# Substitutions in a minibinder against a DUF4160 domain-containing protein

The target is a bacterial DUF4160 domain-containing protein.

Target sequence: MPVILIVGPYRFFFYSNEGNPVKAPHIHVRSQDGEAKISLVEPYGVLLNAGFSAQELRKICKLVQEKRDILKGAYHDYFA

Starting binder sequence: NNKKIIVIIIIIIIITKMKKIEKKMKKLEKISAKILKKIMKIIHDDSKEARKEKKKLFKQLYYYVDKKSKLMDKYYPLYDRLKKIIKKNQ

Predicted structure:
């Protein structure tokens, strides 16, 4: 379960068991307030949310957008 | 009054521990930021040489980011404990 990027309180990571079958690239984000699953491809957005407020999800999605290239690169590195 | 002094000492101990962890995390962030810059220079390069280099760089990135993540596991319980002490003593 690698943490691949940390921005402030947010840890961006993969679950090791999500690489089979072939799925659209996604990333999990965790902090002390919750966990979310975010799409790395269109349609962009929150795939799952546990504990984050709408305001915090907006901030998380903005971070994912800013870091999209490295997150997608890490996804393909880890699962390919 | 002894209670008040004990609370202050506990707060100081927690803050001191948090600052030591913050310093370690800052050092790790500097290292991982340099590795990240190297990856970003070749993120879109699909050559065999670039894919091999990216594999090496991602392995290094995961190592240092994992070290920082473990420090966060120590840090945030202290942060939560401090918040509770401050709230209780309002």
């Amino acid at each position: 379960m690698p943490v691949i990027l940390i921005v402030g309180p947010y840890r961006f990571f993969f679950y090791s068991n999500e690489g089979n079958p072939v799925k659209a690239p996604h990333i999990h984000v965790r902090s002390q307030d919750g966990e979310a699953k975010i799409s790395l491809v269109e349609p962009y957005g929150v795939l799952l949310n546990a504990g984050f407020s709408a305001q915090e999800l907006r901030k998380i999605c903005k971070l994912v957008q800013e870091k999209r290239d490295i997150l997608k690169g890490a996804y393909h590195d880890y699962f390919a | 009054n002894n209670k008040k002094i004990i609370v202050i000492i506990i707060i100081i101990i927690i803050i001191t521990k948090m600052k030591k962890i913050e310093k370690k995390m800052k050092k790790l962030e500097k290292i991982s930021a340099k590795i990240l810059k190297k990856i970003m220079k070749i993120i879109h390069d699909d050559s065999k040489e670039a894919r091999k280099e990216k594999k090496k760089l991602f392995k290094q990135l995961y190592y240092y980011v994992d070290k920082k993540s473990k420090l966060m596991d120590k840090y945030y319980p202290l942060y939560d404990r401090l918040k509770k002490i401050i709230k209780k003593n309002q």

Every structure and outcome here came from prediction, with nothing measured at the bench.

## Step 1: K68Q+S69D

In the binder's second helix, K68 lay against target I6, while S69 touched target V3 and hydrogen-bonded to target R11. The modelled interaction got much weaker, and no reliable binding pose emerged. Aspartate might seem a natural partner for arginine, but a charge beside nonpolar V3 could be costly, though the two substitutions could not be separated.

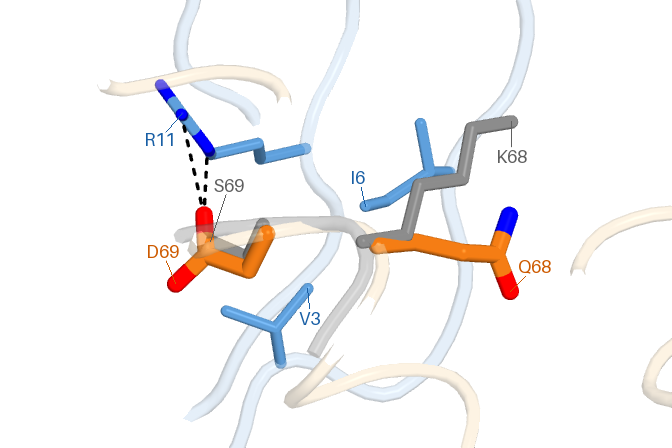
Binder S69D and K68Q near target V3, I6 and R11, with old side chains gray, new ones orange and target residues blue. Dashes in these pictures mark polar contacts in a single prediction; the description keeps to bonds found in a majority of the models.

## Step 2: S32V+D80N

S32, in the binder's first helix, had no lasting target contact, and D80, in the second, hydrogen-bonded to target Q32. The pair came out ahead in the prediction and became the parent sequence. N80 kept the bond and V32 stayed clear of the target. Elsewhere, binder L36 reached target L5, and binder S69 lost touch with V3. A subtle repacking may have helped, but neither substitution could claim the credit.

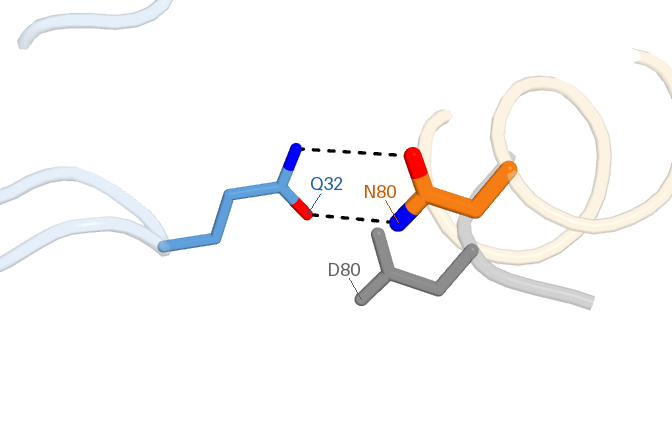
Binder D80N beside target Q32.

## Step 3: K55V+K68R

Binder K55 formed a salt bridge with target D77 and hydrogen-bonded to its backbone, while K68 rested on target I6. The calculation strongly disfavored this variant and offered no trustworthy pose. Valine can make neither of the lysine's polar bonds, a plausible cause, although the bulkier head of R68 may also have interfered.

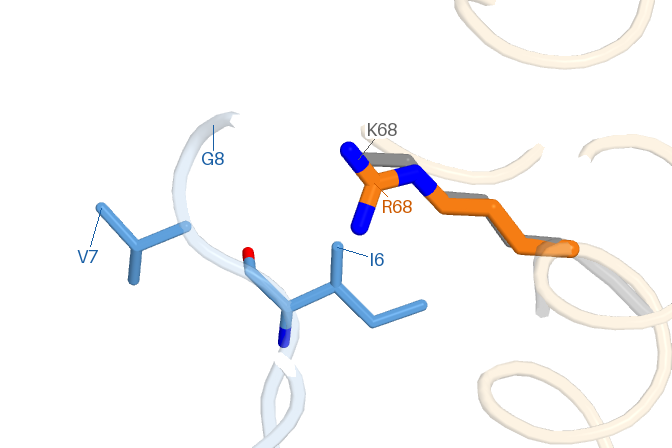
Binder K68R, overlaid on the parent pose, near target I6, V7 and G8.

## Step 4: K55R+D66G+Y79L

Of these second-helix binder residues, only K55 engaged the target steadily, through D77. The modelled interaction got stronger, and all three substitutions were carried forward. R55 kept the salt bridge and lay against D77, though without the backbone bond, and binder S69 regained target V3. G66 and L79 made no lasting contact. Arginine suits a carboxylate, but the gain could equally have been an indirect effect of the other two.

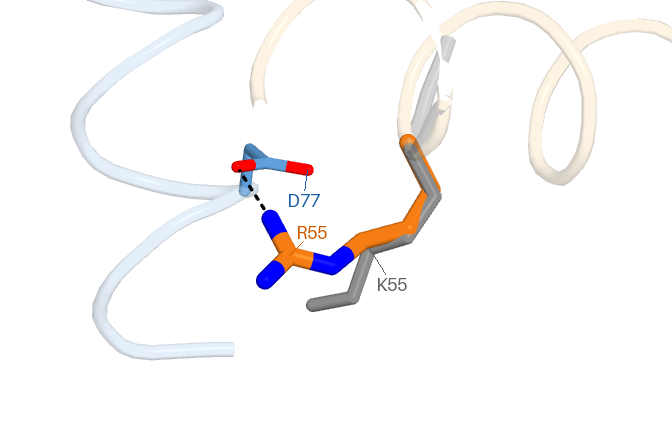
Binder K55R beside target D77.

## Step 5: M25F+K68Q

M25, in the binder's first helix, had no consistent partner, whereas K68 sat against target I6. This combination was favored by the calculation and became the parent sequence. F25 now packed against I6, which Q68 only grazed. An aromatic ring may cover that nonpolar side chain better than a lysine stem does. The tolerance of K68Q here also cast suspicion on S69D in step 1, although the background had changed.

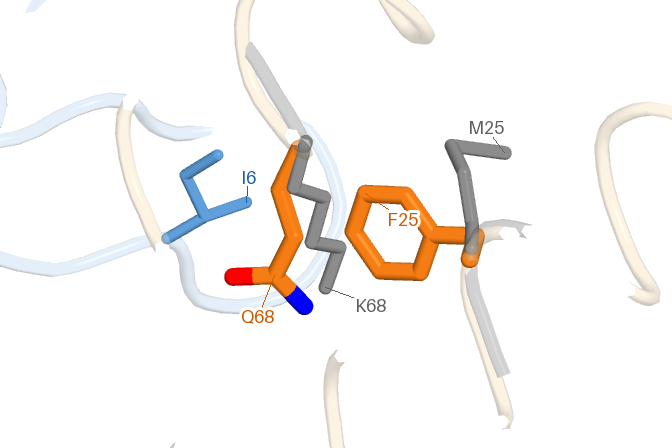
Binder K68Q and M25F around target I6.

## Step 6: R55Y+L61V+Y62F

Binder R55 paired with target D77, and L61 brushed target I4. Binder Y62 packed against target P2 and I4 and hydrogen-bonded to D77. The variant fell far behind in the prediction. Y55 hardly reached D77, V61 still skimmed I4, and F62 touched I4 and A74 but not P2. Removing both the positive charge and the hydroxyl that served D77 probably explained much of the loss.

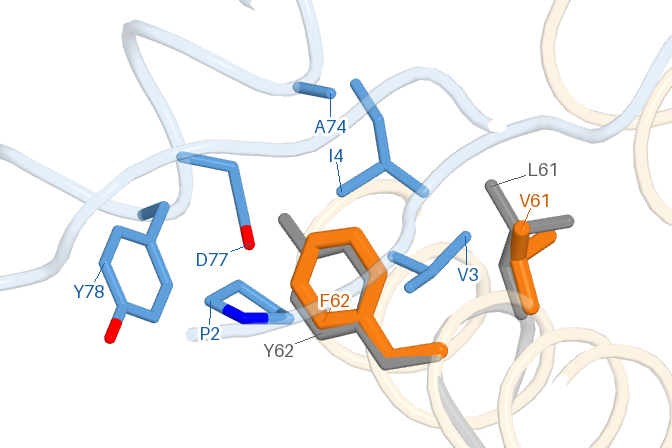
Binder Y62F and L61V with target P2, V3, I4, A74, D77 and Y78.

## Step 7: V65Y+Y76M

Binder V65 nestled against target V3, I4, L5 and I6, in and beside a strand, while Y76 leaned on target Q32 in a loop. These substitutions were expected to hurt badly, and the complex could not be placed with confidence. Tyrosine was probably too large for the valine's close-fitting site, though losing the ring at 76 may have contributed.

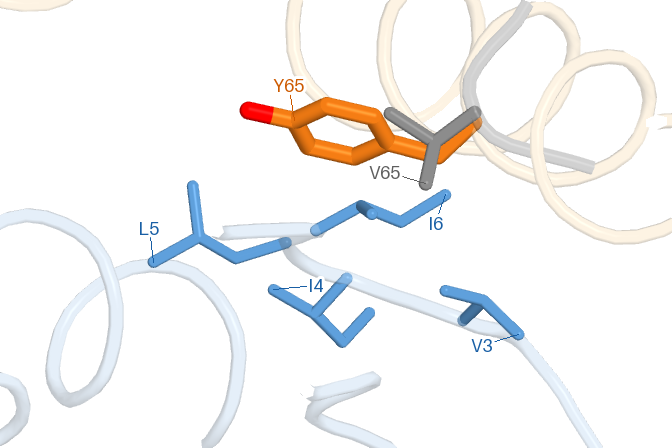
Binder V65Y against target V3, I4, L5 and I6.

## Step 8: M40Y+R55K

M40, in the binder's first helix, contacted I70 on a target helix, and R55 paired with target D77. The prediction was essentially unchanged, so the parent sequence stayed. Y40 still lay on I70 and K55 retained the salt bridge. Each replacement apparently did the same job as the residue before it.

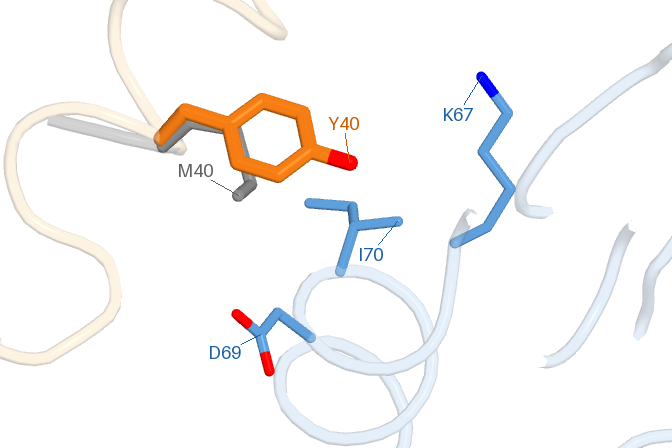
Binder M40Y near target K67, D69 and I70.

## Step 9: F58L+Y62V

Binder F58 spread across target I70, G73, A74 and D77, and Y62 linked target P2 and I4 with D77. The modelled interaction got weaker. L58 reached only A74 and D77, while V62 made glancing contact with P2, V3 and I4 and had no bond to D77. Binder H44 also lost its hydrogen bond to target D69. The smaller side chains seemed unable to fill the space the rings had occupied.

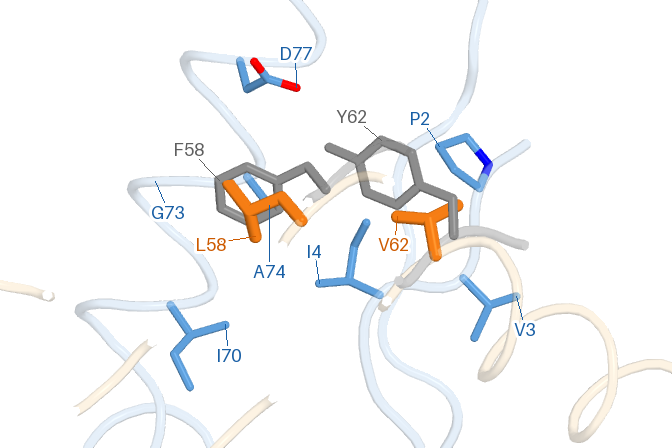
Binder F58L and Y62V with target P2, V3, I4, I70, G73, A74 and D77.

## Step 10: L36W+Y76W

Binder L36 touched target L5 and I70, and Y76 touched target Q32. The double tryptophan came out well behind in the prediction. Both kept their old partners, with W36 adding target K67 and W76 adding target P9, but binder N80 lost its bond to Q32. The contacts did not readily explain so large a drop, though the extra bulk may have strained the fit.

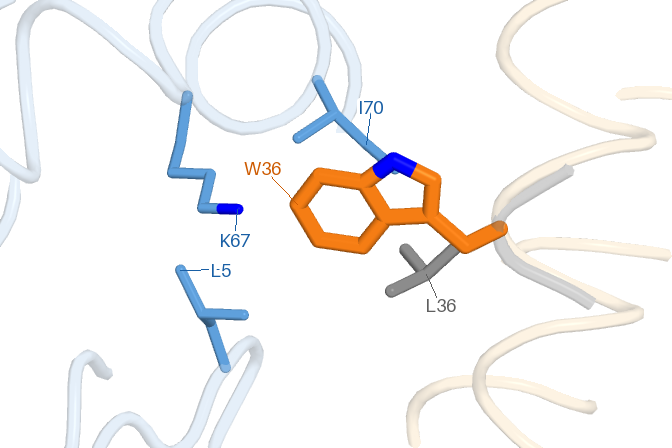
Binder L36W near target L5, K67 and I70.

## Step 11: F58M+V65I

Binder F58 covered the target helix from I70 to D77, and V65 fitted against target V3 through I6. The calculation disfavored the pair by a wide margin. I65 kept the valine's partners, and M58 kept all but D77. Elsewhere, binder M40 lost target I70 and binder Y62 lost target P2. A flexible chain replacing a flat ring, or an extra carbon at 65, may have shifted the helices.

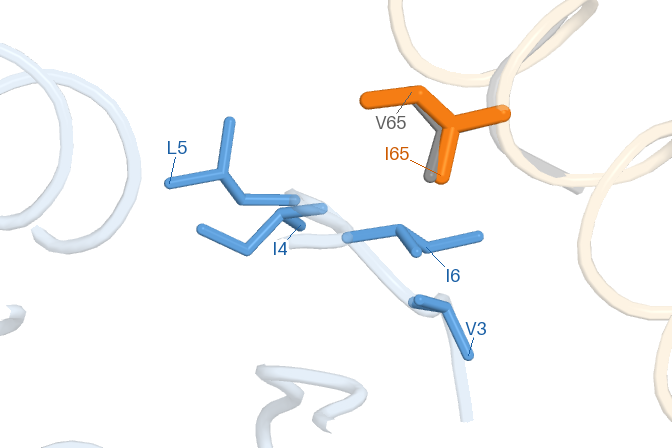
Binder V65I against target V3, I4, L5 and I6.

## Step 12: E29Q+R55K

E29, in the binder's first helix, had no steady hold on the target, while R55 formed the salt bridge to target D77. The variant finished level with the parent sequence in the prediction and was not kept. Q29 stayed out of contact, K55 bonded to both the side chain and backbone of D77, and binder Y76 picked up target P9. Either positive residue seemed adequate at 55.

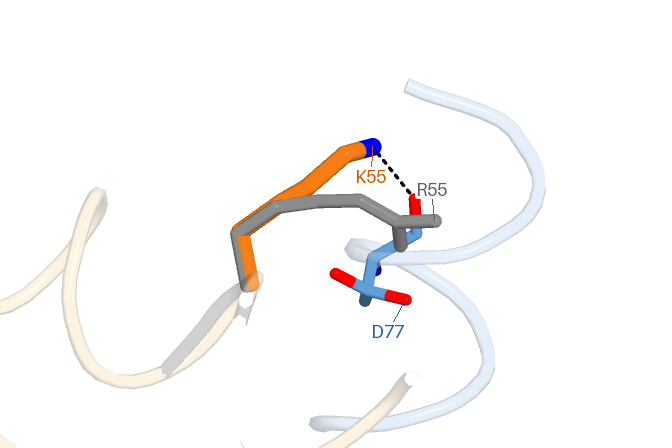
Binder R55K beside target D77.

## Step 13: S69W+Y76K

Binder S69 touched target V3 and hydrogen-bonded to target R11, while Y76 rested on target Q32. A much weaker interaction was predicted. W69 contacted target V3, R11 and F13 but made no hydrogen bonds to R11, and K76 scarcely met Q32. Binder M72 lost target P9, and N80 lost its bond to Q32. The large indole may have levered this end of the helix away, with the missing tyrosine ring compounding the problem.

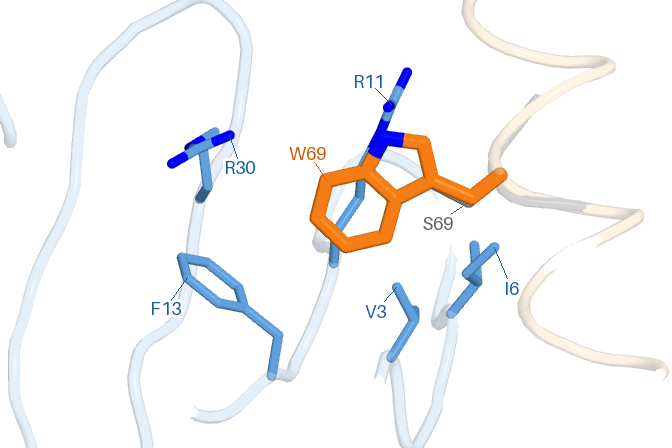
Binder S69W among target V3, I6, R11, F13 and R30.

## Step 14: Y62L+S69W+Y76L

Along the binder's second helix, Y62 engaged target P2, I4 and D77, S69 engaged V3 and R11, and Y76 engaged Q32. The trio was strongly disfavored, with no dependable pose to inspect. Greater hydrophobicity presumably could not replace the hydroxyl bonds to D77 and R11, but no single substitution could be blamed.

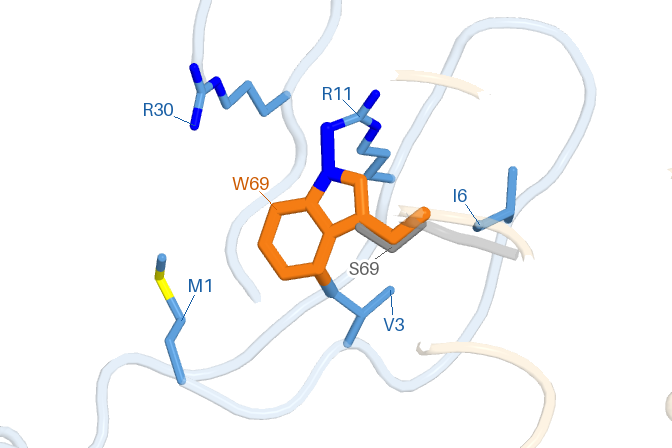
Binder S69W near target M1, V3, I6, R11 and R30.

## Step 15: H44A+F58I+N80Q

H44, in the loop between the binder's helices, hydrogen-bonded to target D69. Binder F58 lay along the target helix, and N80 bonded to target Q32. The modelled interaction weakened sharply. A44 lost contact, I58 touched only D77, and Q80 merely brushed Q32. Binder Y62 also gave up its bond to D77. Losses spread across the interface probably added up.

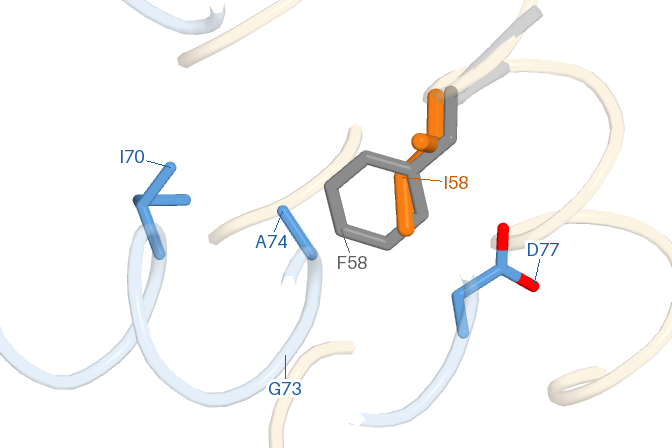
Binder F58I facing target I70, G73, A74 and D77.

## Step 16: I43Q+F58G

I43, in the binder's loop, rested against target D69, and F58 covered target I70, G73, A74 and D77. This variant trailed far behind in the prediction and yielded no convincing pose. Glycine removes the whole ring and tends to destabilize helices, making F58G the likelier cause, although I43Q was not tested alone.

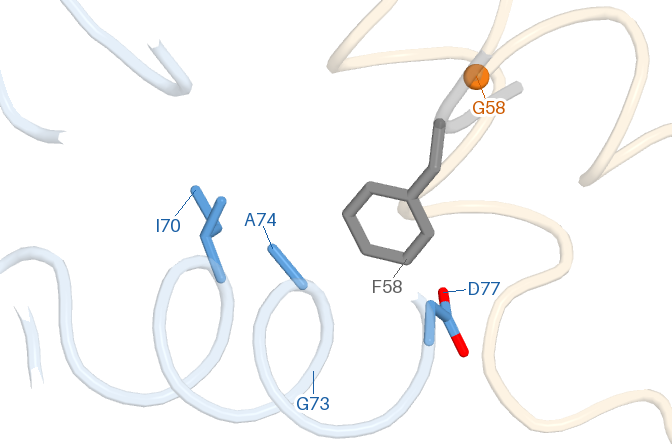
Binder F58G facing target I70, G73, A74 and D77.

## Step 17: D46E+R55K

D46, in the binder's loop, had no persistent target partner, and R55 paired with target D77. The calculation saw little difference, and the parent sequence was retained. E46 remained out of contact, while K55 made the salt bridge and backbone bond to D77. Conserving both charges apparently sufficed.

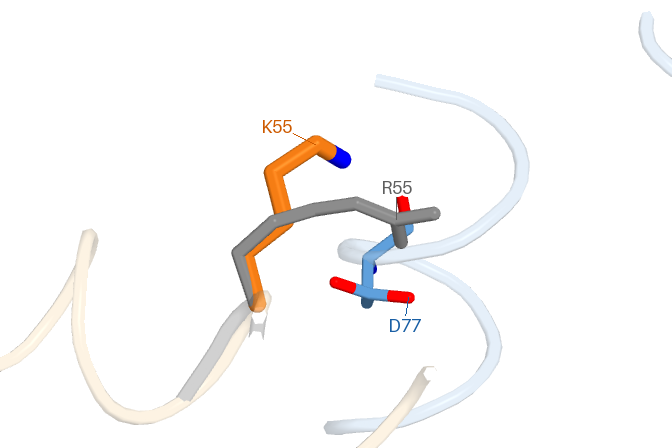
Binder R55K next to target D77.

## What the predictions favor for this target

The best design was the one from step 5, carrying M25F+S32V+K55R+D66G+K68Q+Y79L+D80N, and it was predicted to bind far more strongly than the starting binder.

Final binder sequence: NNKKIIVIIIIIIIITKMKKIEKKFKKLEKIVAKILKKIMKIIHDDSKEARKEKRKLFKQLYYYVGKQSKLMDKYYPLLNRLKKIIKKNQ

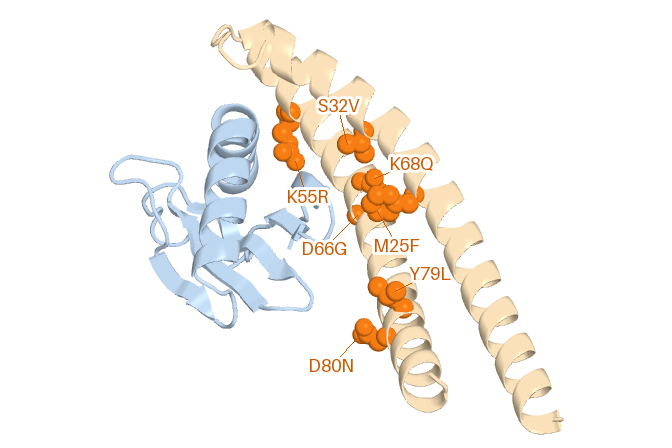
The final complex, with the target pale blue, the binder pale orange and side chains that differ from the start shown as orange spheres.

The predictions favored close-fitting nonpolar cover on two target patches. Along the target helix from I70 to D77, that meant phenylalanine at binder 58, with L36, I39 and M40 gathered around I70; tyrosine was tolerated at 40. Along target V3 to I6, it meant a compact valine at binder 65, with F25 and M72 also covering I6.

Polar partners completed the modelled interface. Target D77 was best served by lysine or arginine at binder 55, together with tyrosine at 62. Target R11 paired with the small S69 and acidic D73, target D69 with H44, and target Q32 with Y76 and N80.

The calculations argued against dropping the charge at binder 55, replacing the aromatic residues at 58, 62 or 76, and adding bulk at 36, 65 or 69. Because substitutions always came in groups, these preferences remain inferences. Touching more target residues did not by itself improve a prediction, and every favored step left the central residues F58, Y62, V65 and S69 in place.